# Side-chain mutations in a minibinder against an AA1-like domain-containing protein

The target was an AA1-like domain-containing protein from leotiomyceta.

Target sequence: MLFNAASILALAATASTAAVRRADYGSWDFSGFVSFPASGYLSYGVDATYTNSQLAAPIEVTCSYLYNPQTKTETASCSDPSFTYDFGGVRMANTISTVTLTQTVELDGNSVTVTGAQEFDWDFSSGSGRSGSAKGPIAAQTATS

Starting binder sequence: NGFLGGGSFNKEDARELIEDTLEYWREELRKDRSREAIREARSEFRTLLSNYEDYFTPEEVRDFRRQLRRITQ

Computed backbone of the complex, before any changes:
């Protein structure tokens, strides 16, 4: 009387562990700004909006940075302390760089740290050529909890 | 911190800024070599270097000044 193996097998295991697709990690709408004025007072800015189909509303973040070379002080802040950015060494003479973003978000009741990277060709054509901007999507590529 | 490659601003960051700015002026003076443009490049470099020269030895500062002279000749 061996029966029943088929009914057990089909059920839950395959459905609950289905692949987490890269699209499930969300993405940012990224906007970045860098400035290298002749005075050497360096400034940067970020606006990033994170969206994920699991979120009812986007998460917006704004960051700023200023370097004062006379006092050798850096002033930096982000409205979300879990958000970090790296512009990948963009400069006036090297305008192609990889931007990397990291943020901790709540997905389905879990605290998840998402990371994504995207290459940009920064636009330094406005003004004197000492300020550059980059704008576009960055997909989250990894997630840890 | 948030400087371009992470970490606090240091001597290597200051060198990259100075060298990148010299390349910026080299390109600008290729496009416009008027007396006004040369005067502006010299004035702006003096300001930049005065704000950053504490990162460098006197020999390094002299080398940066030589590079600007070649660009503005």
């Amino acid at each position: 009387m061996l029966f029943n193996a088929a009914s057990i097998l089909a059920l839950a295991a395959t459905a609950s562990t289905a692949a987490v697709r890269r699209a499930d990690y969300g993405s940012w709408d990224f906007s970045g700004f860098v400035s290298f004025p002749a005075s050497g007072y360096l400034s940067y800015g970020v606006d990033a909006t994170y969206t994920n189909s699991q979120l009812a509303a986007p998460i917006e973040v704004t960051c700023s940075y200023l370097y004062n070379p006379q006092t050798k002080t850096e002033t930096a802040s982000c409205s979300d302390p879990s958000f970090t950015y790296d512009f990948g060494g963009v400069r006036m003479a090297n305008t192609i760089s990889t931007v990397t973003l990291t943020q901790t978000v709540e997905l389905d009741g879990n605290s998840v740290t998402v990371t994504g990277a995207q290459e940009f060709d920064w636009d330094f054509s406005s003004g004197s050529g000492r300020s550059g901007s980059a704008k576009g999507p960055i997909a989250a590529q990894t997630a840890t909890s | 911190n948030g400087f371009l490659g992470g970490g606090s601003f240091n001597k290597e960051d200051a060198r990259e800024l100075i060298e990148d700015t010299l390349e910026y002026w080299r390109e600008e003076l290729r496009k416009d070599r008027s007396r006004e443009a040369i005067r502006e490049a010299r004035s702006e470099f003096r300001t930049l270097l005065s704000n950053y020269e504490d990162y460098f030895t006197p020999e390094e500062v002299r080398d940066f000044r030589r590079q600007l002279r070649r660009i503005t000749q």

Every structure and every gain, loss or neutral effect described here was computed, not measured.

## Tyr52 to Phe

The first candidate altered Tyr52 in the binder's second helix, which lay against target Gly40, Tyr67 and Pro69 and hydrogen-bonded to the Gly40 backbone. The mutation appeared to compromise predicted binding. Phe kept the ring contacts but lost the hydrogen bond, suggesting that the hydroxyl mattered.

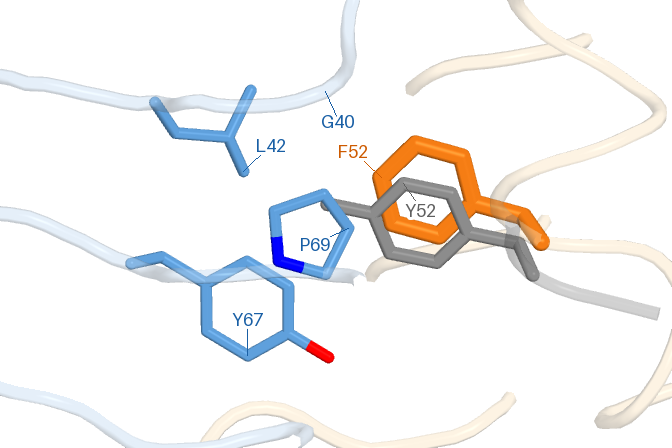
Tyr52 to Phe near target Gly40, Tyr67 and Pro69, with the old side chain gray, the new one orange and target residues blue. Each close-up shows one of several predicted models, with close polar atoms joined by dashes; some don't hold up in repeat predictions, and the text doesn't count them.

## Leu4 to Ile

Leu4, in the binder's N-terminal loop, nestled among target Phe36, Tyr44, Phe87 and Val90. Predicted affinity with Ile was greatly reduced. The binder could no longer be placed reliably, perhaps because branching next to the backbone suited this hydrophobic site poorly.

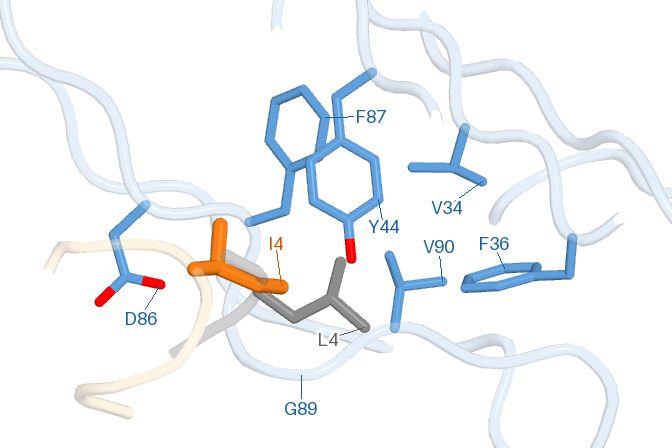
Leu4 to Ile near target Phe36, Tyr44, Phe87 and Val90.

## Thr21 to Ser and Glu23 to Ile

In the binder's first helix, Thr21 grazed target Met92 and Glu23 rested on Ala93. The double variant showed essentially unchanged predicted binding and was not kept. Ile23 still met Ala93, while Ser21 found no stable partner; the separate effects could not be resolved.

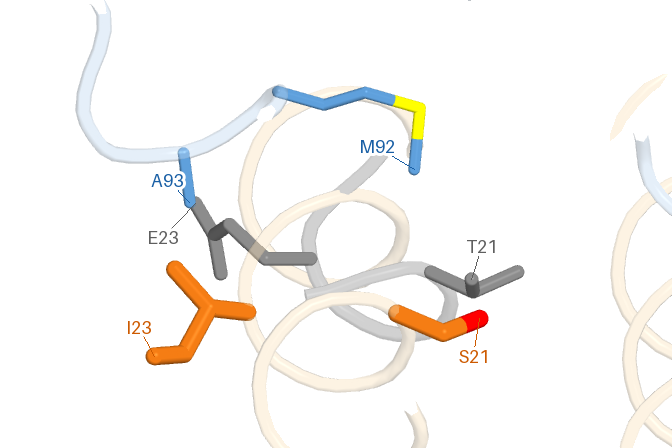
Thr21 to Ser and Glu23 to Ile near target Met92 and Ala93.

## Glu16 to Asp

Glu16, in the binder's first helix, formed a salt bridge with target Arg91. With Asp, modelled binding rose, and this candidate became the best design so far. Asp16 kept the bridge and lay closer against Arg91. Binder Asp20 also paired with Arg91, giving up its hydrogen bonds to the target's Met92 and Ala93 backbone. The shorter acid probably let both carboxylates engage the arginine.

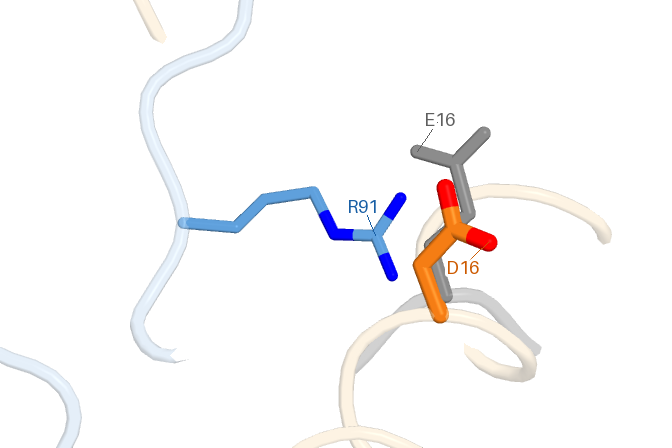
Glu16 to Asp beside target Arg91.

## Tyr24 to Glu

Tyr24, farther along that helix, covered target Ser128, Gly129 and Arg130 and hydrogen-bonded to the Ser128 backbone. The computed binding call for Glu was a loss. It only skimmed Ser128 and Gly129, and binder Glu44 lost its salt bridge to Arg130. A carboxylate seemed a poor substitute for the ring's nonpolar surface.

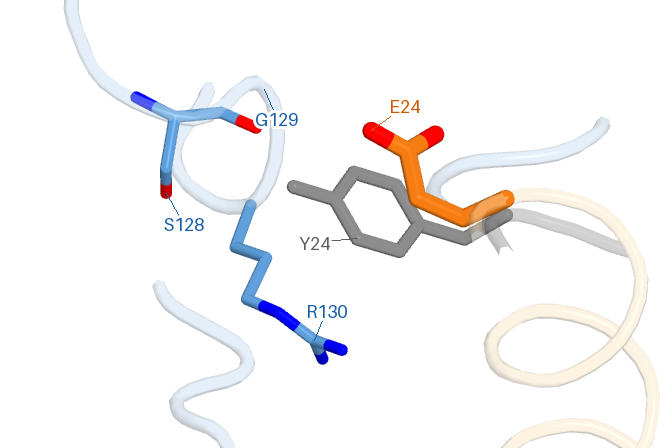
Tyr24 to Glu near target Ser128, Gly129 and Arg130.

## Tyr24 to Leu

The same binder tyrosine, lying across the target's Ser128 to Arg130 loop, was next replaced by Leu. When this mutation entered the best design so far, predicted binding improved, and it was carried forward. Leu24 contacted Gly129 and Arg130 without the hydrogen bond, implying that compact nonpolar contact mattered more here.

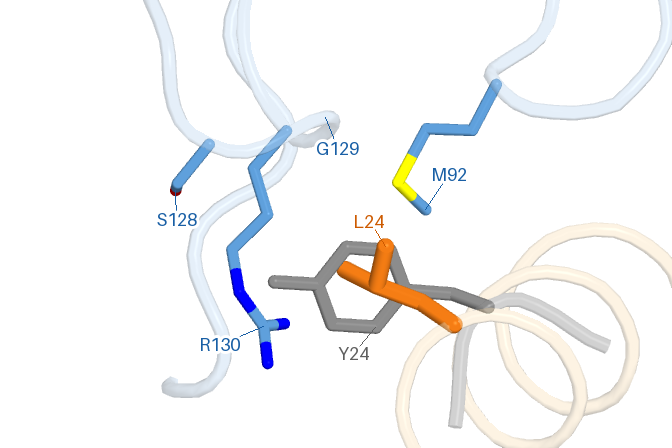
Tyr24 to Leu near target Ser128, Gly129 and Arg130.

## Tyr52 to Lys

Binder Tyr52 still bridged target Gly40, Tyr67 and Pro69. Lys appeared to compromise predicted binding severely. No dependable bound arrangement emerged; a flexible, charged chain presumably replaced neither the ring nor its hydroxyl.

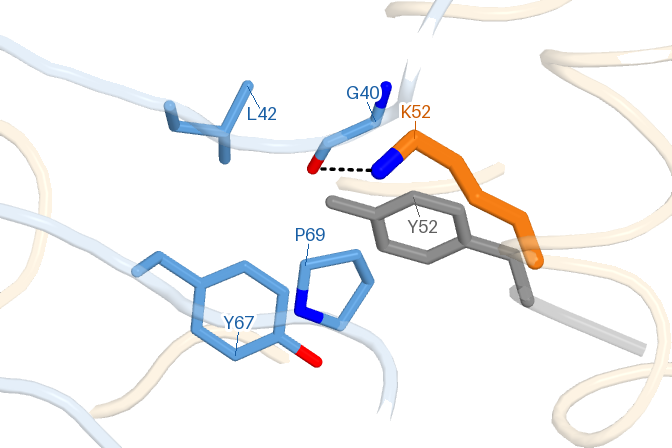
Tyr52 to Lys near target Gly40, Tyr67 and Pro69.

## Asp20 to Gln

Asp20, in the binder's first helix, touched target Arg91, Met92 and Ala93 and formed a salt bridge with the arginine. Modelled affinity with Gln was reduced. The amide hydrogen-bonded to the Met92 and Ala93 backbone, but the bridge vanished and binder Asp16 fitted less closely against Arg91. Charge was apparently worth more than those bonds.

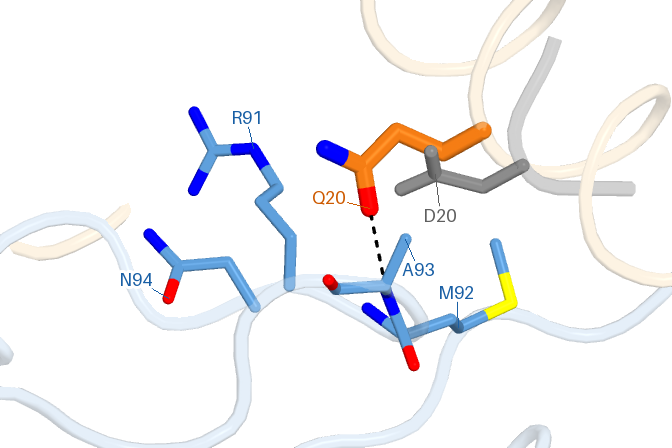
Asp20 to Gln near target Arg91, Met92 and Ala93.

## Thr21 to Ala

Binder Thr21 made only glancing contact with target Met92 and Arg130. The Ala variant showed poorer predicted binding. It still brushed Met92, and so small a change in contacts did not explain the result, although the missing hydroxyl may have contributed.

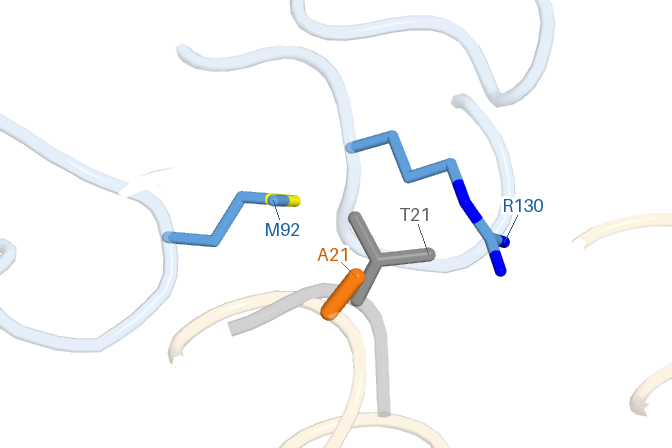
Thr21 to Ala near target Met92 and Arg130.

## Leu4 to Tyr

Binder Leu4 now sat against target Tyr44, Phe87, Gly89 and Val90, its backbone hydrogen-bonded to Tyr44 and Phe87. With Tyr, expected binding dropped. Only the Gly89 contact survived, and binder Asn1 lost its hold on target Thr84 and Tyr85. The ring was probably too bulky; like Ile, it suggested a site selective for shape.

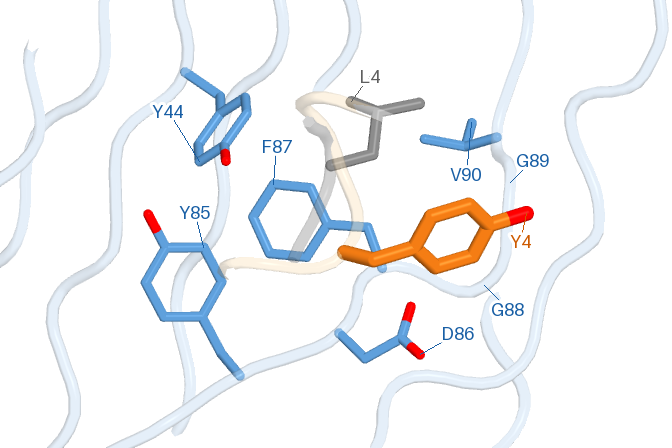
Leu4 to Tyr near target Tyr44, Phe87, Gly89 and Val90.

## Asp54 to Tyr

Asp54, in the binder's second helix, formed a salt bridge with target Lys72. The computed call for Tyr was a loss. It hydrogen-bonded to target Tyr67 and the Pro69 backbone and leaned on Lys72, which binder Tyr55 no longer touched. These additions apparently failed to repay the lost charge pair.

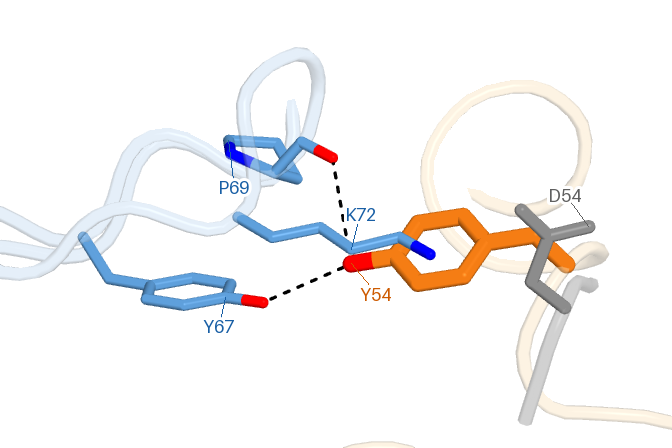
Asp54 to Tyr near target Tyr67, Pro69 and Lys72.

## Leu17 to Tyr

Leu17, in the binder's first helix, contacted target Phe36 and Leu42. When Tyr was introduced, predicted binding improved, and the mutation was retained. Tyr17 kept both contacts, reached Gly40 and Met92, and hydrogen-bonded to the Pro37 backbone. The ring likely filled spare hydrophobic space while its hydroxyl found a polar partner.

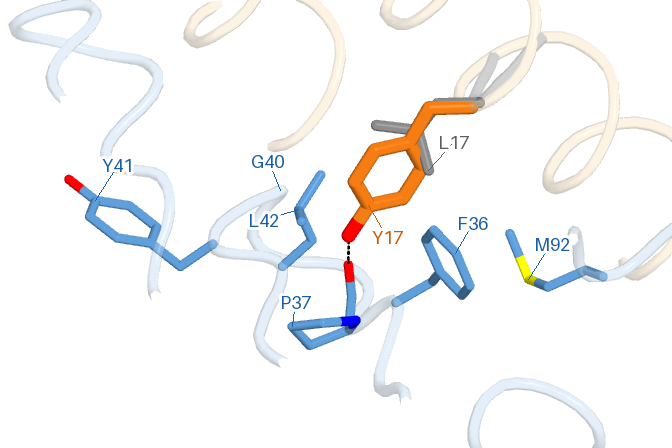
Leu17 to Tyr near target Phe36, Pro37, Gly40, Leu42 and Met92.

## Gly5 to Asn

Gly5, in the binder's N-terminal loop, lay just within reach of target Tyr85. Asn appeared neutral for predicted binding and was not adopted. It added a hydrogen bond to the Tyr85 backbone, which may have merely replaced bonds to water.

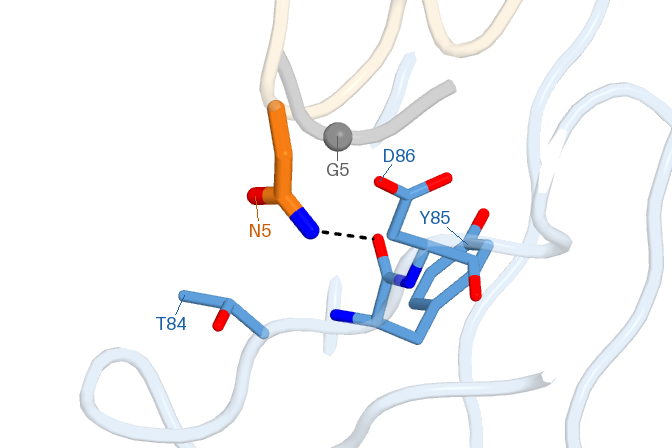
Gly5 to Asn near target Thr84, Tyr85 and Asp86.

## Tyr55 to Trp

Tyr55, in the binder's second helix, hydrogen-bonded to target Tyr67 and rested against Lys72. Modelled affinity with Trp was about the same, so Tyr stayed. Trp only grazed both residues, while the backbone of binder Phe9 gained a hydrogen bond to target Glu74. The tyrosine's contacts seemed dispensable.

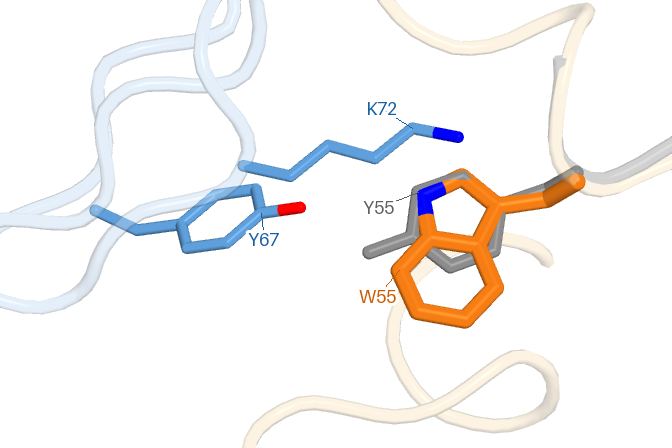
Tyr55 to Trp near target Tyr67 and Lys72.

## Tyr55 to Asp

Binder Tyr55, still touching target Tyr67 and Lys72, was then changed to Asp. This variant showed essentially unchanged predicted binding and was set aside. Asp55 formed a salt bridge with Lys72, plausibly an even trade at a tolerant position.

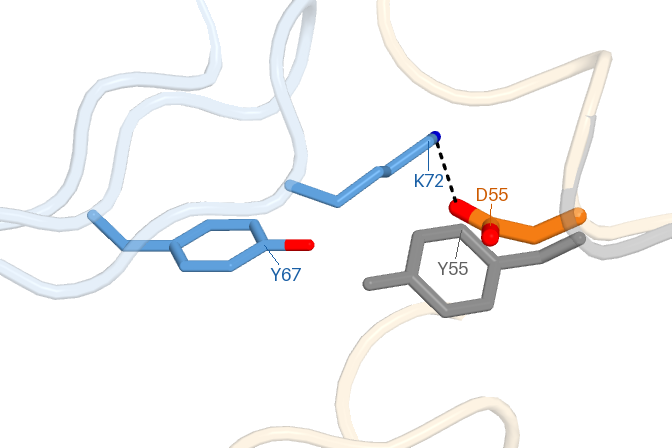
Tyr55 to Asp near target Tyr67 and Lys72.

## Tyr17 to Arg

Binder Tyr17 contacted target Phe36, Gly40, Leu42 and Met92 and the Pro37 backbone. With Arg, computed binding dropped sharply. Arg hydrogen-bonded to the backbone of Phe36, Pro37 and Tyr41 but abandoned Leu42 and Met92, and binder Asn51 and Tyr52 also lost contacts. Placing a charge in this hydrophobic site was probably costly.

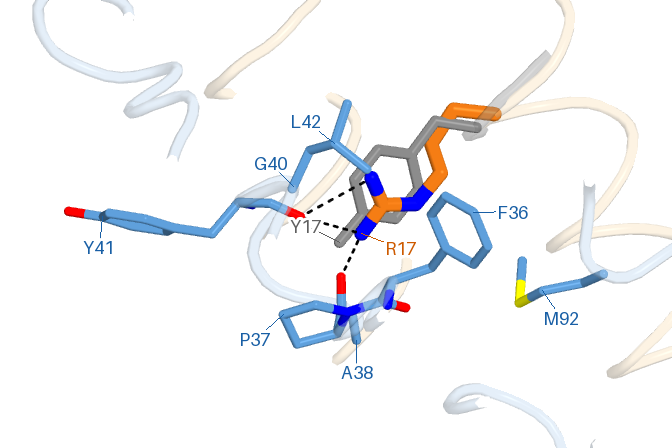
Tyr17 to Arg near target Phe36, Pro37, Tyr41, Leu42 and Met92.

## Phe9 to Met and Asn51 to Phe

Binder Phe9, in the N-terminal loop, lay on target Leu42 and Tyr67. Asn51, in the second helix, touched target Pro69 and hydrogen-bonded to Gln70 and the Ser39 backbone. The predicted call for the pair was a large loss. Met9 lost Leu42, while Phe51 contacted Ser39, Tyr41, Pro69 and Gln70 without hydrogen bonding. Either mutation, or both, could have been responsible.

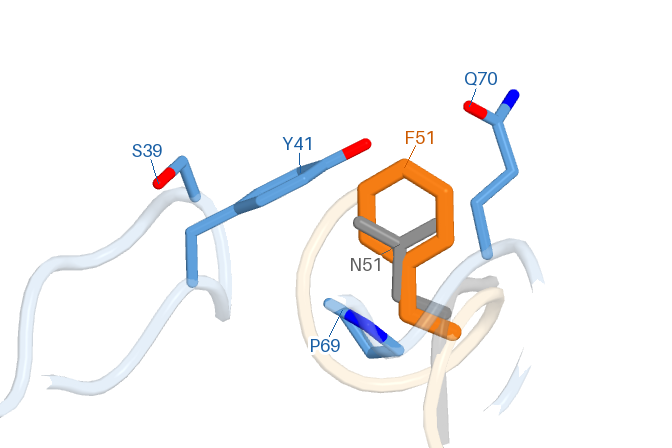
Asn51 to Phe near target Ser39, Tyr41, Pro69 and Gln70.

## Thr21 to Ser and Glu28 to Asp

In the binder's first helix, Thr21 and Glu28 only brushed target Met92 and Ser128, respectively. When both mutations entered the best design so far, predicted binding improved, and both were kept. Ser21 hydrogen-bonded to target Arg130, which lost its salt bridge with binder Glu44, and Asp28 made no lasting contact. The new bond may have helped, but neither mutation was tested alone, and Ser21 had earlier been part of a neutral pair.

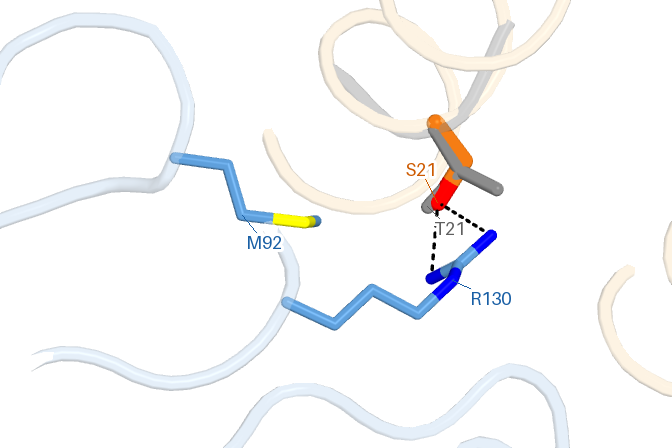
Thr21 to Ser near target Met92 and Arg130.

## Ser21 to Glu

Binder Ser21 was hydrogen-bonded to target Arg130. Glu appeared to compromise predicted binding. It formed a salt bridge with Arg130 and touched Ala38 and Met92, but binder Leu24 lost contact with target Gly129. The longer, charged side chain may have crowded the site.

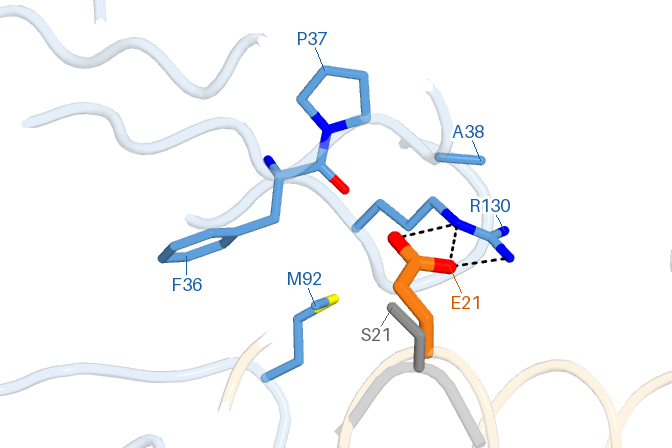
Ser21 to Glu near target Ala38, Met92 and Arg130.

## The final design and the target's preferences

The best design overall carried Glu16 to Asp, Leu17 to Tyr, Thr21 to Ser, Tyr24 to Leu and Glu28 to Asp, all in the first helix. Its interface was modelled with confidence, and its predicted binding far exceeded that of the starting design.

Final binder sequence: NGFLGGGSFNKEDARDYIEDSLELWREDLRKDRSREAIREARSEFRTLLSNYEDYFTPEEVRDFRRQLRRITQ

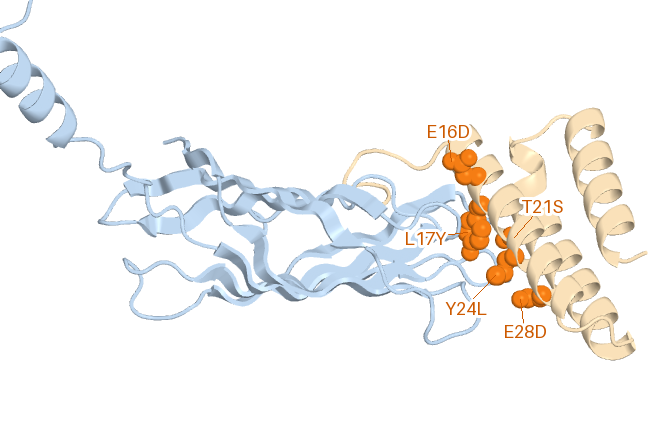
The whole final complex, with the target pale blue, the binder pale orange and side chains differing from the start as orange spheres.

The predictions favored close-fitting hydrophobic side chains at three binder positions: Leu4 against target Tyr44, Phe87 and Val90; Tyr17 among Phe36, Leu42 and Met92; and Tyr52 against Gly40, Tyr67 and Pro69. Both tyrosines also bonded to the target backbone. Around them, the models preferred Asp16 and Asp20 facing target Arg91, Asp54 facing Lys72, and nonpolar Leu24 over Gly129 and Arg130. A small hydroxyl side chain seemed to suit binder position 21, while positions 5 and 55 tolerated the changes tried.

The predictions disfavored Ile or Tyr at binder position 4, positive charge at 17 or 52, Glu at 21 or 24, removal of the acids at 20 and 54, and replacing Phe9 and Asn51 together. Added hydrogen bonds or salt bridges did not pay when they displaced good nonpolar contact or an existing charge pair.